# Substitutions in a nanobody designed against a WGR domain protein

The target is a WGR domain-containing protein from Nostocales, and the sequence used here may be a single domain of it.

Target sequence: MEIYLVFVDAAQNSNKFWSAKVEQENLTVEWGRVGYKSQQKVHACGNYQKAVSKFNNLVAEKKMKGYRESQA

Starting nanobody (VHH, 121 residues): QVQLQESGGGLVQAGGSLRLSCAASGRISSIAIMGWYRQAPGKERELVATISSSGSPKYADSVRGRFTIARDNAKNTVYLQMNSLNPEDTAVYYCNAMRRDYDDGGDDDYWGQGTQVTVSS

Predicted complex (target, then binder):
């Protein structure tokens, strides 16, 4: 279960990404400016259902903040 | 730097209404999106509404149809009109502003100090 989101603001030359992947009970989040070195955080969510729930909540939050899905 | 100042919280009966305000000052041009989060006791903070610099709003499912976000660009102020309130809306409400510019954290936003909303049955 994974997703890749982008935020683009041409007026400010902003091009940043946010991605997430669920593997077992872990949610891995990666972010940064497109084309530059990224940063990463792993959330140990306790079980698969909690990891999926956090994934869905964070994705909804990013979409409300203007991030959109990208096929890469 | 951007400073965010919330106001308008308080105690209200179920079915009632409140209007929250968030005044922004400082480097306003660095703000991409403004919005409201809330955090109820024992729960994670959740995003409830956002508004773009062009005035385009978005809402969480839990508040859509009841809450309205608006902005007054002349005052650099964002409002959250909360109607048909129920006890589950009780929380501290935080103003939030997302930065346009990239930083190392990716999620470094500006935050207000929060305003309490309490809805009694």
């Amino acid at each position: 279960m994974e997703i890749y989101l982008v935020f683009v603001d041409a007026a400010q030359n902003s091009n940043k990404f946010w991605s997430a992947k669920v593997e077992q009970e872990n949610l891995t989040v990666e972010w940064g400016r497109v084309g530059y070195k990224s940063q990463q955080k792993v959330h140990a969510c306790g079980n698969y259902q909690k990891a999926v729930s956090k994934f869905n909540n964070l994705v909804a939050e990013k979409k409300m903040k203007g991030y959109r899905e990208s096929q890469a | 730097q951007v400073q965010l100042q919330e106001s308008g919280g308080g105690l209200v009966q179920a079915g009632g209404s409140l209007r929250l305000s968030c005044a922004a000052s400082g480097r306003i041009s660095s703000i991409a999106i403004m919005g409201w989060y809330r955090q109820a006791p024992g729960k994670e903070r959740e995003l409830v509404a956002t508004i773009s610099s062009s005035g385009s709003p978005k809402y969480a499912d839990s508040v859509r149809g009841r809450f309205t976000i608006a902005r007054d660009n002349a005052k650099n102020t964002v409002y959250l009109q909360m109607n048909s309130l129920n006890p589950e809306d009780t929380a501290v409400y935080y103003c939030n502003a997302m930065r346009r510019d990239y930083d190392d954290g990716g999620d470094d936003d500006y935050w207000g100090q929060g305003t309490q909303v309490t809805v009694s049955s």

The site has two parts. A helical face of the target presents K54, E61, K63, M64 and K65, with Y67 in the loop that follows. Beside it, a set of strands carries F7, D9, N13, S14, K16, W31, G32, R33 and Q39, with Q12 in a connecting loop. The nanobody starts with its framework and CDR2 against the helical face and its long CDR3 reaching across the strands. Numbering runs sequentially along each chain and follows no antibody scheme.

Every structure and binding outcome described here is a computational prediction, with no measurement behind it. Each mutant is made from the best design so far and compared with it.

## CDR2 and the helical face

The first mutant pairs K58N in CDR2 with D107G in CDR3. The nanobody's K58 rests against the target's M64, while D107 has no consistent partner. This mutant is predicted to bind worse, and it yields no reliable pose from which to read new contacts. Asparagine may be too short to cover the methionine as the lysine's hydrocarbon stem does, or glycine may loosen the loop. The two effects cannot be separated.

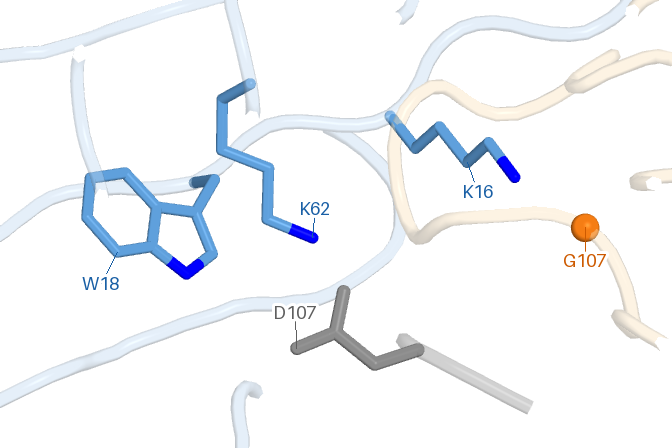
D107G, with the mutant laid onto the earlier design's pose near the target's K16, W18 and K62; in close-ups the old side chain is gray, the new one orange and target residues blue. Dashes in these pictures mark polar contacts in a single prediction; some don't hold up in repeat predictions, and the text doesn't count them.

T50F changes a CDR2 threonine that both lies against the target's M64 and hydrogen bonds to its backbone. The predicted effect is negative, and again the placement of the nanobody is uncertain. Phenylalanine has no hydroxyl to offer the backbone, and its ring may be too large for this spot. The starting design stays in place.

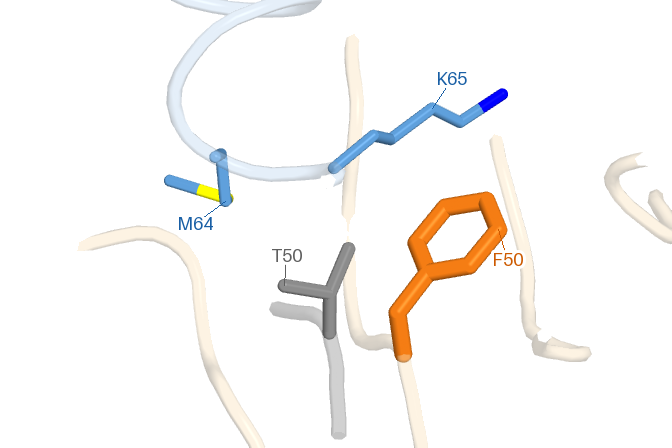
T50F beside the target's M64 and K65.

## CDR3 across the strands

G105H adds a side chain in CDR3 where glycine only grazes the target's W31. The mutant is predicted to bind better and becomes the best design so far. The histidine itself does little more than brush Q39, but contacts appear elsewhere in the loop. The nanobody's D101 forms a salt bridge with the target's R33, and its Y102 meets W31 and hydrogen bonds to the backbone of F17. Glycine permits many backbone shapes, so replacing it may steer the loop toward one that suits the target.

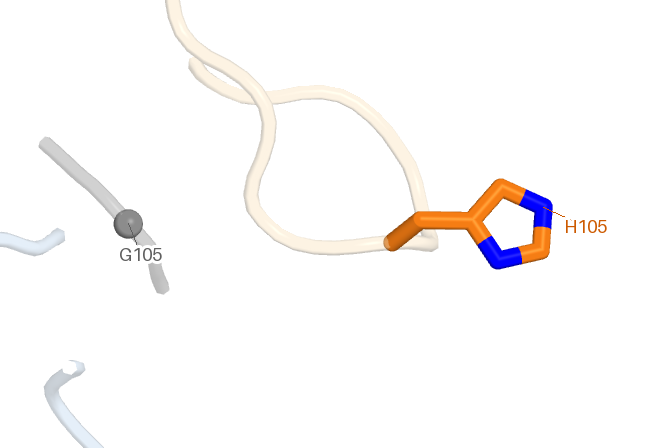
G105H, with the old binder laid onto the new pose and no target residue close enough to be drawn.

R100E reverses a charge in CDR3. The arginine forms a salt bridge with the target's D9, lies against D9 and Q12, and makes a backbone hydrogen bond to S14. With glutamate, the nanobody is predicted to bind far worse. No dependable pose emerges, but a plausible cause is that the substitution puts a negative charge beside the negative D9.

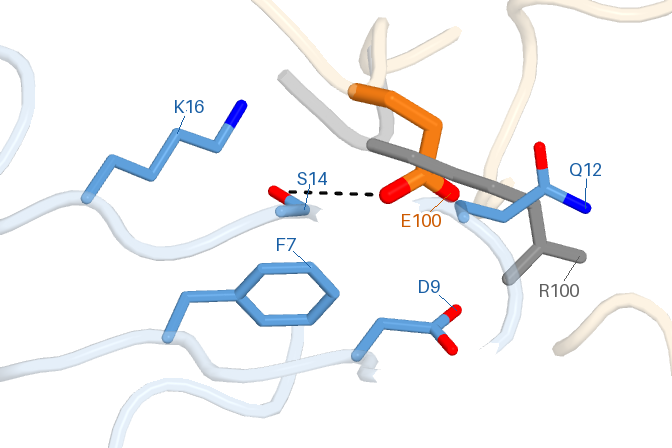
R100E near the target's F7, D9, Q12, S14 and K16.

Y102Q replaces the CDR3 tyrosine that sits against the target's K16, W31 and G32 and hydrogen bonds to the backbone of F17. Here the predicted effect is negative. Glutamine moves toward N13 and R33 and forms hydrogen bonds with both, while the salt bridge between the nanobody's D101 and R33 disappears. These polar contacts apparently fail to make up for the surface that the ring covered. Polar groups already bond well with water, so a new hydrogen bond need not be a net gain.

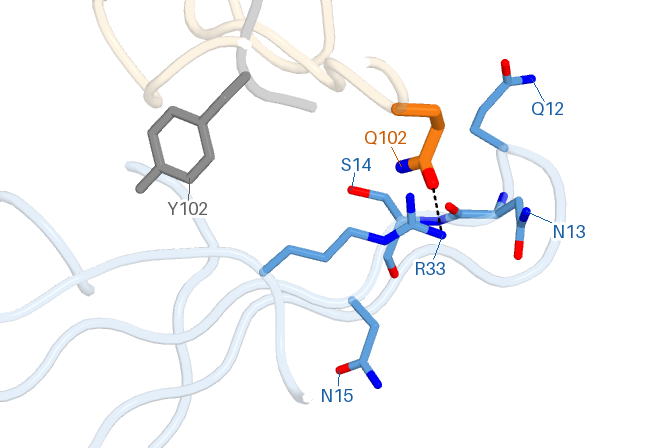
Y102Q, with the old binder laid onto the new pose, near the target's N13, S14 and R33.

R100Y returns to the arginine that pairs with the target's D9 and touches Q12. This mutant is predicted to bind far better, and it is carried forward together with H105. The tyrosine keeps the backbone hydrogen bond to S14 and spreads over F7, D9, Q12 and S14. The salt bridge is gone, as is the bond from the nanobody's Y102 to F17, while framework L47 gains contact with the target's K65. A broad, uncharged ring that reaches F7 seems to be worth more here than an exposed charge pair. That reading also fits glutamate, which offers neither.

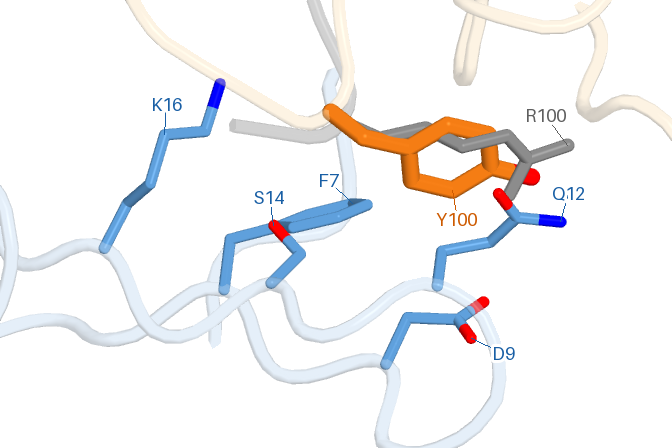
R100Y among the target's F7, D9, Q12, S14 and K16.

Y102L tests an aliphatic side chain in place of the ring lying on the target's K16, W31 and G32. Predicted binding is about the same, so the tyrosine stays. Leucine covers K16, G32 and R33, and the backbone of the nanobody's G106 picks up a hydrogen bond to W31. Taken with the glutamine result, this suggests that position 102 needs nonpolar bulk but can do without an aromatic ring.

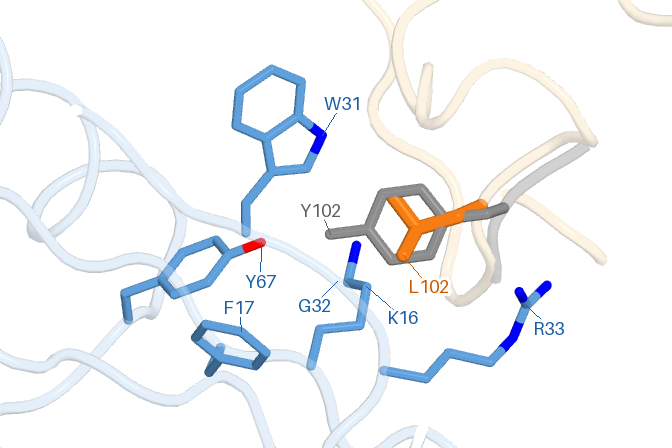
Y102L near the target's K16, W31, G32 and R33.

D101R and Y102I change two neighbors at once: the aspartate paired with the target's R33, and the tyrosine on K16, W31 and G32. The predicted effect is positive, making this the best design so far. Isoleucine settles on K16, G32 and R33, much as leucine does, whereas R101 only skims Q12, N13, S14 and K16. Two backbone hydrogen bonds appear further along CDR3, from D104 to the target's Q39 and from G106 to its W31. The loop may be better seated as a whole, though neither substitution can take the credit alone.

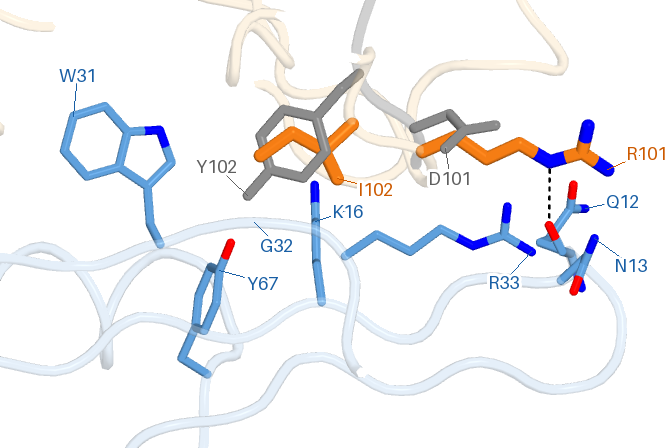
D101R and Y102I near the target's Q12, N13, K16, W31, G32 and R33.

R99L alters a CDR3 residue whose only steady contact is a backbone hydrogen bond to the target's K16. The mutant is predicted to bind worse. Leucine keeps that bond, so the contacts at position 99 do not explain the result. Further along, I102 leaves the target's R33 and D104 loses its bond to Q39, although R101 gains contact with N13. The arginine at 99 may help to hold the loop in shape.

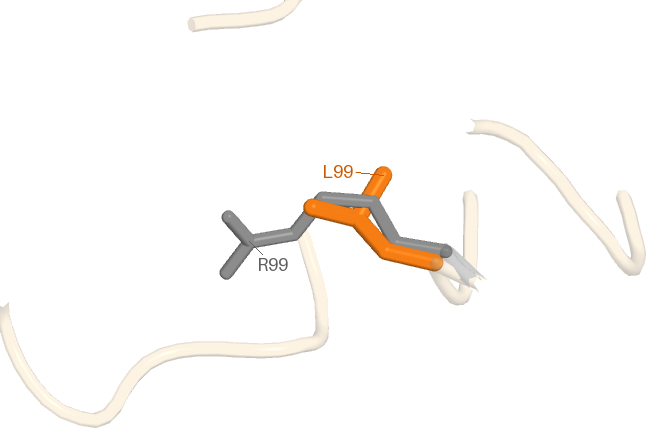
R99L, with no target residue close enough to be drawn.

R101S shortens the arginine that passes loosely over the target's Q12, N13, S14 and K16. The prediction is essentially unchanged, and R101 is retained. Serine makes only a glancing contact with K16. Neither the length nor the positive charge of R101 appears necessary, so the earlier paired gain more likely comes from the isoleucine, from removing the aspartate, or from both.

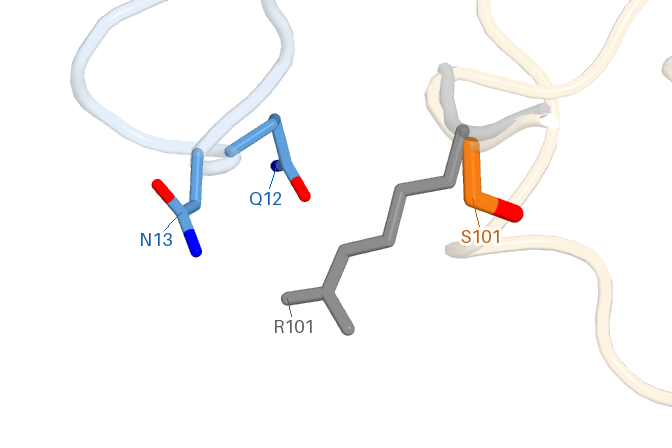
R101S near the target's Q12 and N13.

## The contacts around K16

The next mutant combines R101S with D108Y. In the best design so far, R101 touches the target only lightly, and D108 in CDR3 forms a salt bridge with the target's K16. The predicted effect is strongly negative. S101 again just brushes K16, and Y108 finds no stable partner. The nanobody's I102 also loses K16 and G32, and the distant salt bridge from framework E44 to the target's K54 breaks. Since R101S alone makes little difference, D108Y is the likely cause. The aspartate may hold K16 where the rest of the loop can use it.

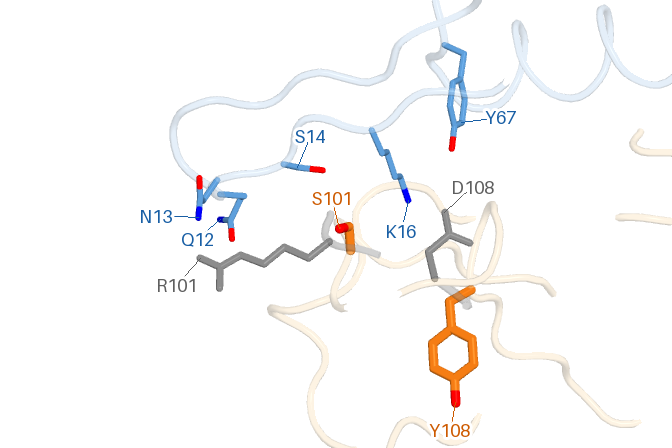
D108Y and R101S near the target's Q12, N13, S14, K16 and Y67.

I33Y and D108N replace a CDR1 isoleucine that leans on the target's K65 and the aspartate paired with K16. Together they give a nanobody that is predicted to bind worse. Y33 reaches F7, K65 and G66, and N108 hydrogen bonds to K16 and Y67, but I102 loses the target's R33 and D104 loses Q39. Trading a salt bridge for neutral hydrogen bonds could be the cost, which would agree with D108Y. The larger residue in CDR1 could equally be responsible.

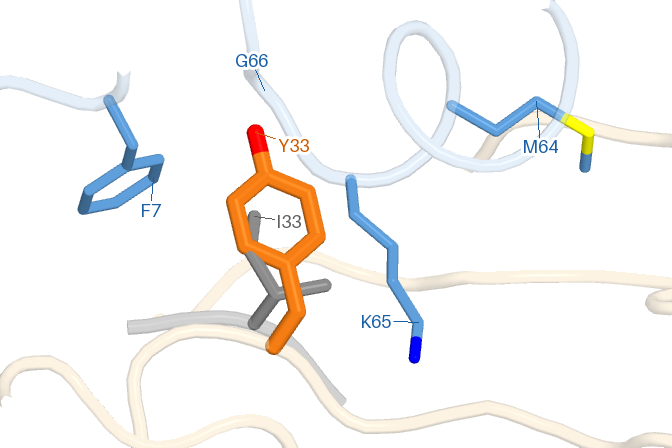
I33Y beside the target's F7, M64, K65 and G66.

## The middle of CDR3 and its neighbors

H105M swaps out the histidine that sits at the edge of the target's Q39. Its predicted effect is neutral, and the design keeps H105. Methionine touches Q39 just as lightly. Two quite different side chains serve about equally well, which supports the idea that the benefit at this position comes from replacing glycine.

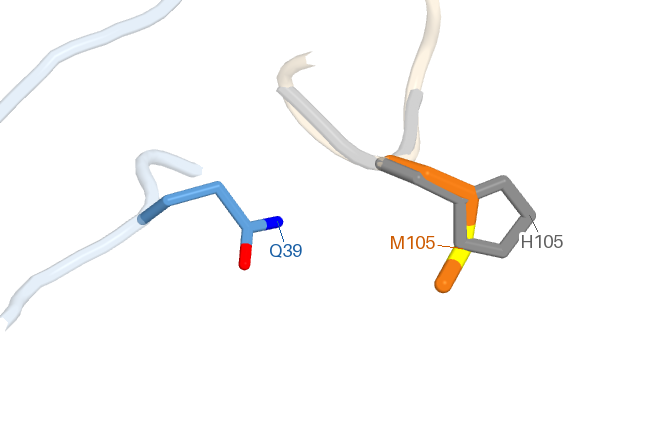
H105M near the target's Q39.

Y100R with H105G restores two starting residues, removing the ring that covers the target's F7, D9, Q12 and S14 and the histidine near Q39. This mutant is predicted to bind much worse. R100 recovers its salt bridge with D9 but does not reach F7. G105 forms a backbone hydrogen bond to Q39, while those from D104 to Q39 and from G106 to W31 are lost. The result agrees with the separate gains from R100Y and G105H, although it does not show how the loss divides between them.

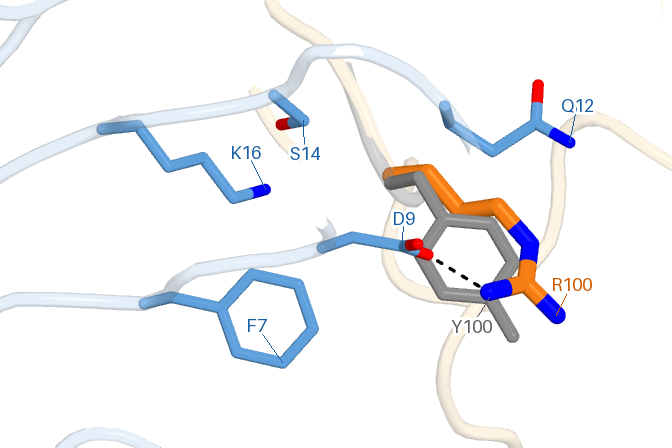
Y100R among the target's F7, D9, Q12, S14 and K16.

D104Y changes a CDR3 residue that bonds to the target's Q39 through its backbone. The mutant is predicted to bind about equally well and is not adopted. Tyrosine makes the same bond and adds no other contact, so the side chain at this position probably matters little.

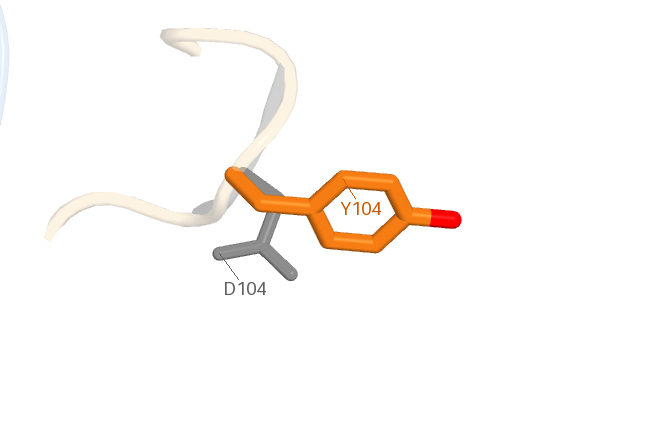
D104Y, with no target residue close enough to be drawn.

T50N and I102V act on both parts of the site. The nanobody's T50 touches the target's M64 and bonds to its backbone, while I102 covers K16, G32 and R33. For this pair the predicted effect is negative. Asparagine preserves the hydrogen bond but gives up the packing on M64, and valine reaches only K16. The nanobody's A32 also loses F7, and its Y37 and N96 each lose a contact with K65. Both substitutions remove nonpolar contact, and either could account for the decline.

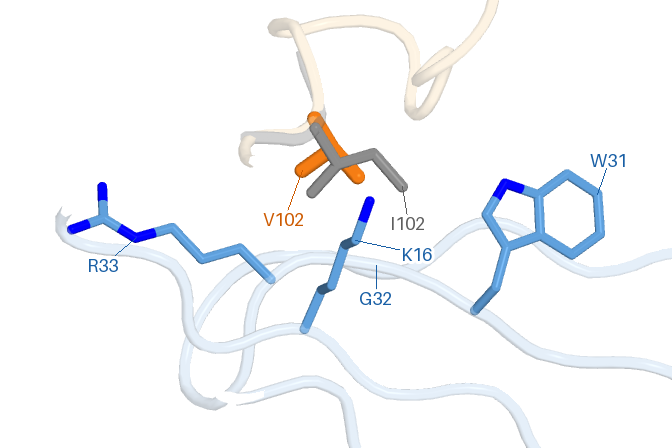
I102V near the target's K16, W31, G32 and R33.

A32W and R101D replace a small CDR1 residue that touches the target's F7 and the arginine lying loosely near Q12, N13, S14 and K16. The resulting nanobody is predicted to bind far worse. W32 still meets F7 and adds a hydrogen bond to the backbone of K65, and D101 makes a backbone hydrogen bond to K16. These contacts do not explain the drop. The bulky tryptophan may fit poorly, or aspartate may be unfavorable at 101, but neither is tested alone.

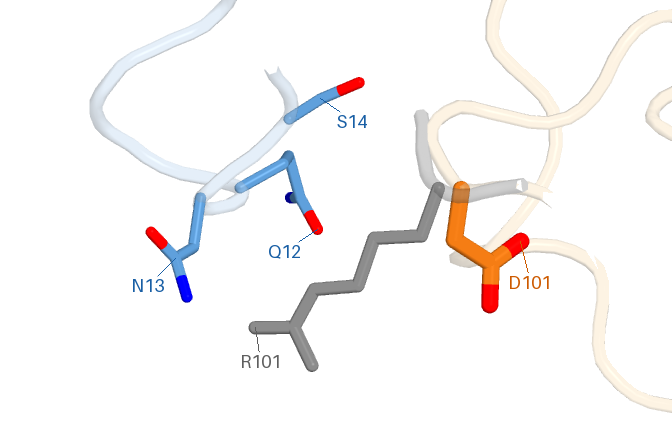
R101D near the target's Q12, N13 and S14.

G106K replaces the CDR3 glycine whose backbone hydrogen bonds to the target's W31. The predicted effect is negative. Lysine loses that bond and only brushes Q39, and I102 slips away from the target's R33. Unlike its neighbor at 105, this glycine may allow a backbone shape that the loop needs.

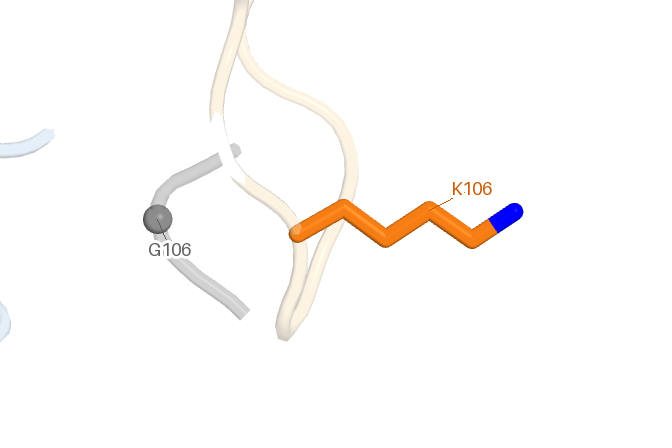
G106K, with the old binder laid onto the new pose and no target residue close enough to be drawn.

## The whole interface

The best design overall carries R100Y, D101R, Y102I and G105H, all in CDR3. It is predicted to bind far better than the starting nanobody, and its interface is modelled with confidence.

Final sequence: QVQLQESGGGLVQAGGSLRLSCAASGRISSIAIMGWYRQAPGKERELVATISSSGSPKYADSVRGRFTIARDNAKNTVYLQMNSLNPEDTAVYYCNAMRYRIDDHGDDDYWGQGTQVTVSS

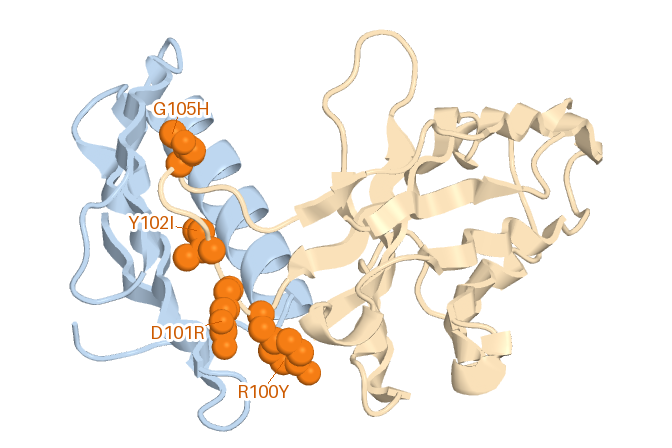
The whole final complex, with the target pale blue, the binder pale orange and the side chains that differ from the start shown as orange spheres.

On the target's strands, the predictions favor an aromatic side chain at nanobody position 100, covering F7, D9, Q12 and S14. They also favor a sizeable nonpolar residue at 102, such as isoleucine, and an aspartate at 108 to pair with the target's K16. Backbone hydrogen bonds from positions 99, 100, 104 and 106 secure the loop. Arginine is preferred to leucine at 99 and glycine to lysine at 106, whereas 105 does better with a side chain, and histidine or methionine will serve. Position 101 tolerates arginine or serine, and 104 aspartate or tyrosine.

On the helical face, the predictions favor keeping the original contacts, with the small, hydroxyl-bearing T50 and the long K58 against the target's M64. The nanobody's Y37, L47, N96, M98 and D109 surround K65, and its E44 pairs with K54, though none of these six is varied. The substitutions to avoid are an acid at 100, a polar amide at 102, a bulky ring at 50 and probably any that removes the charge at 108. Larger rings at 32 and 33 in CDR1 also deserve caution, although each is tested only alongside another substitution.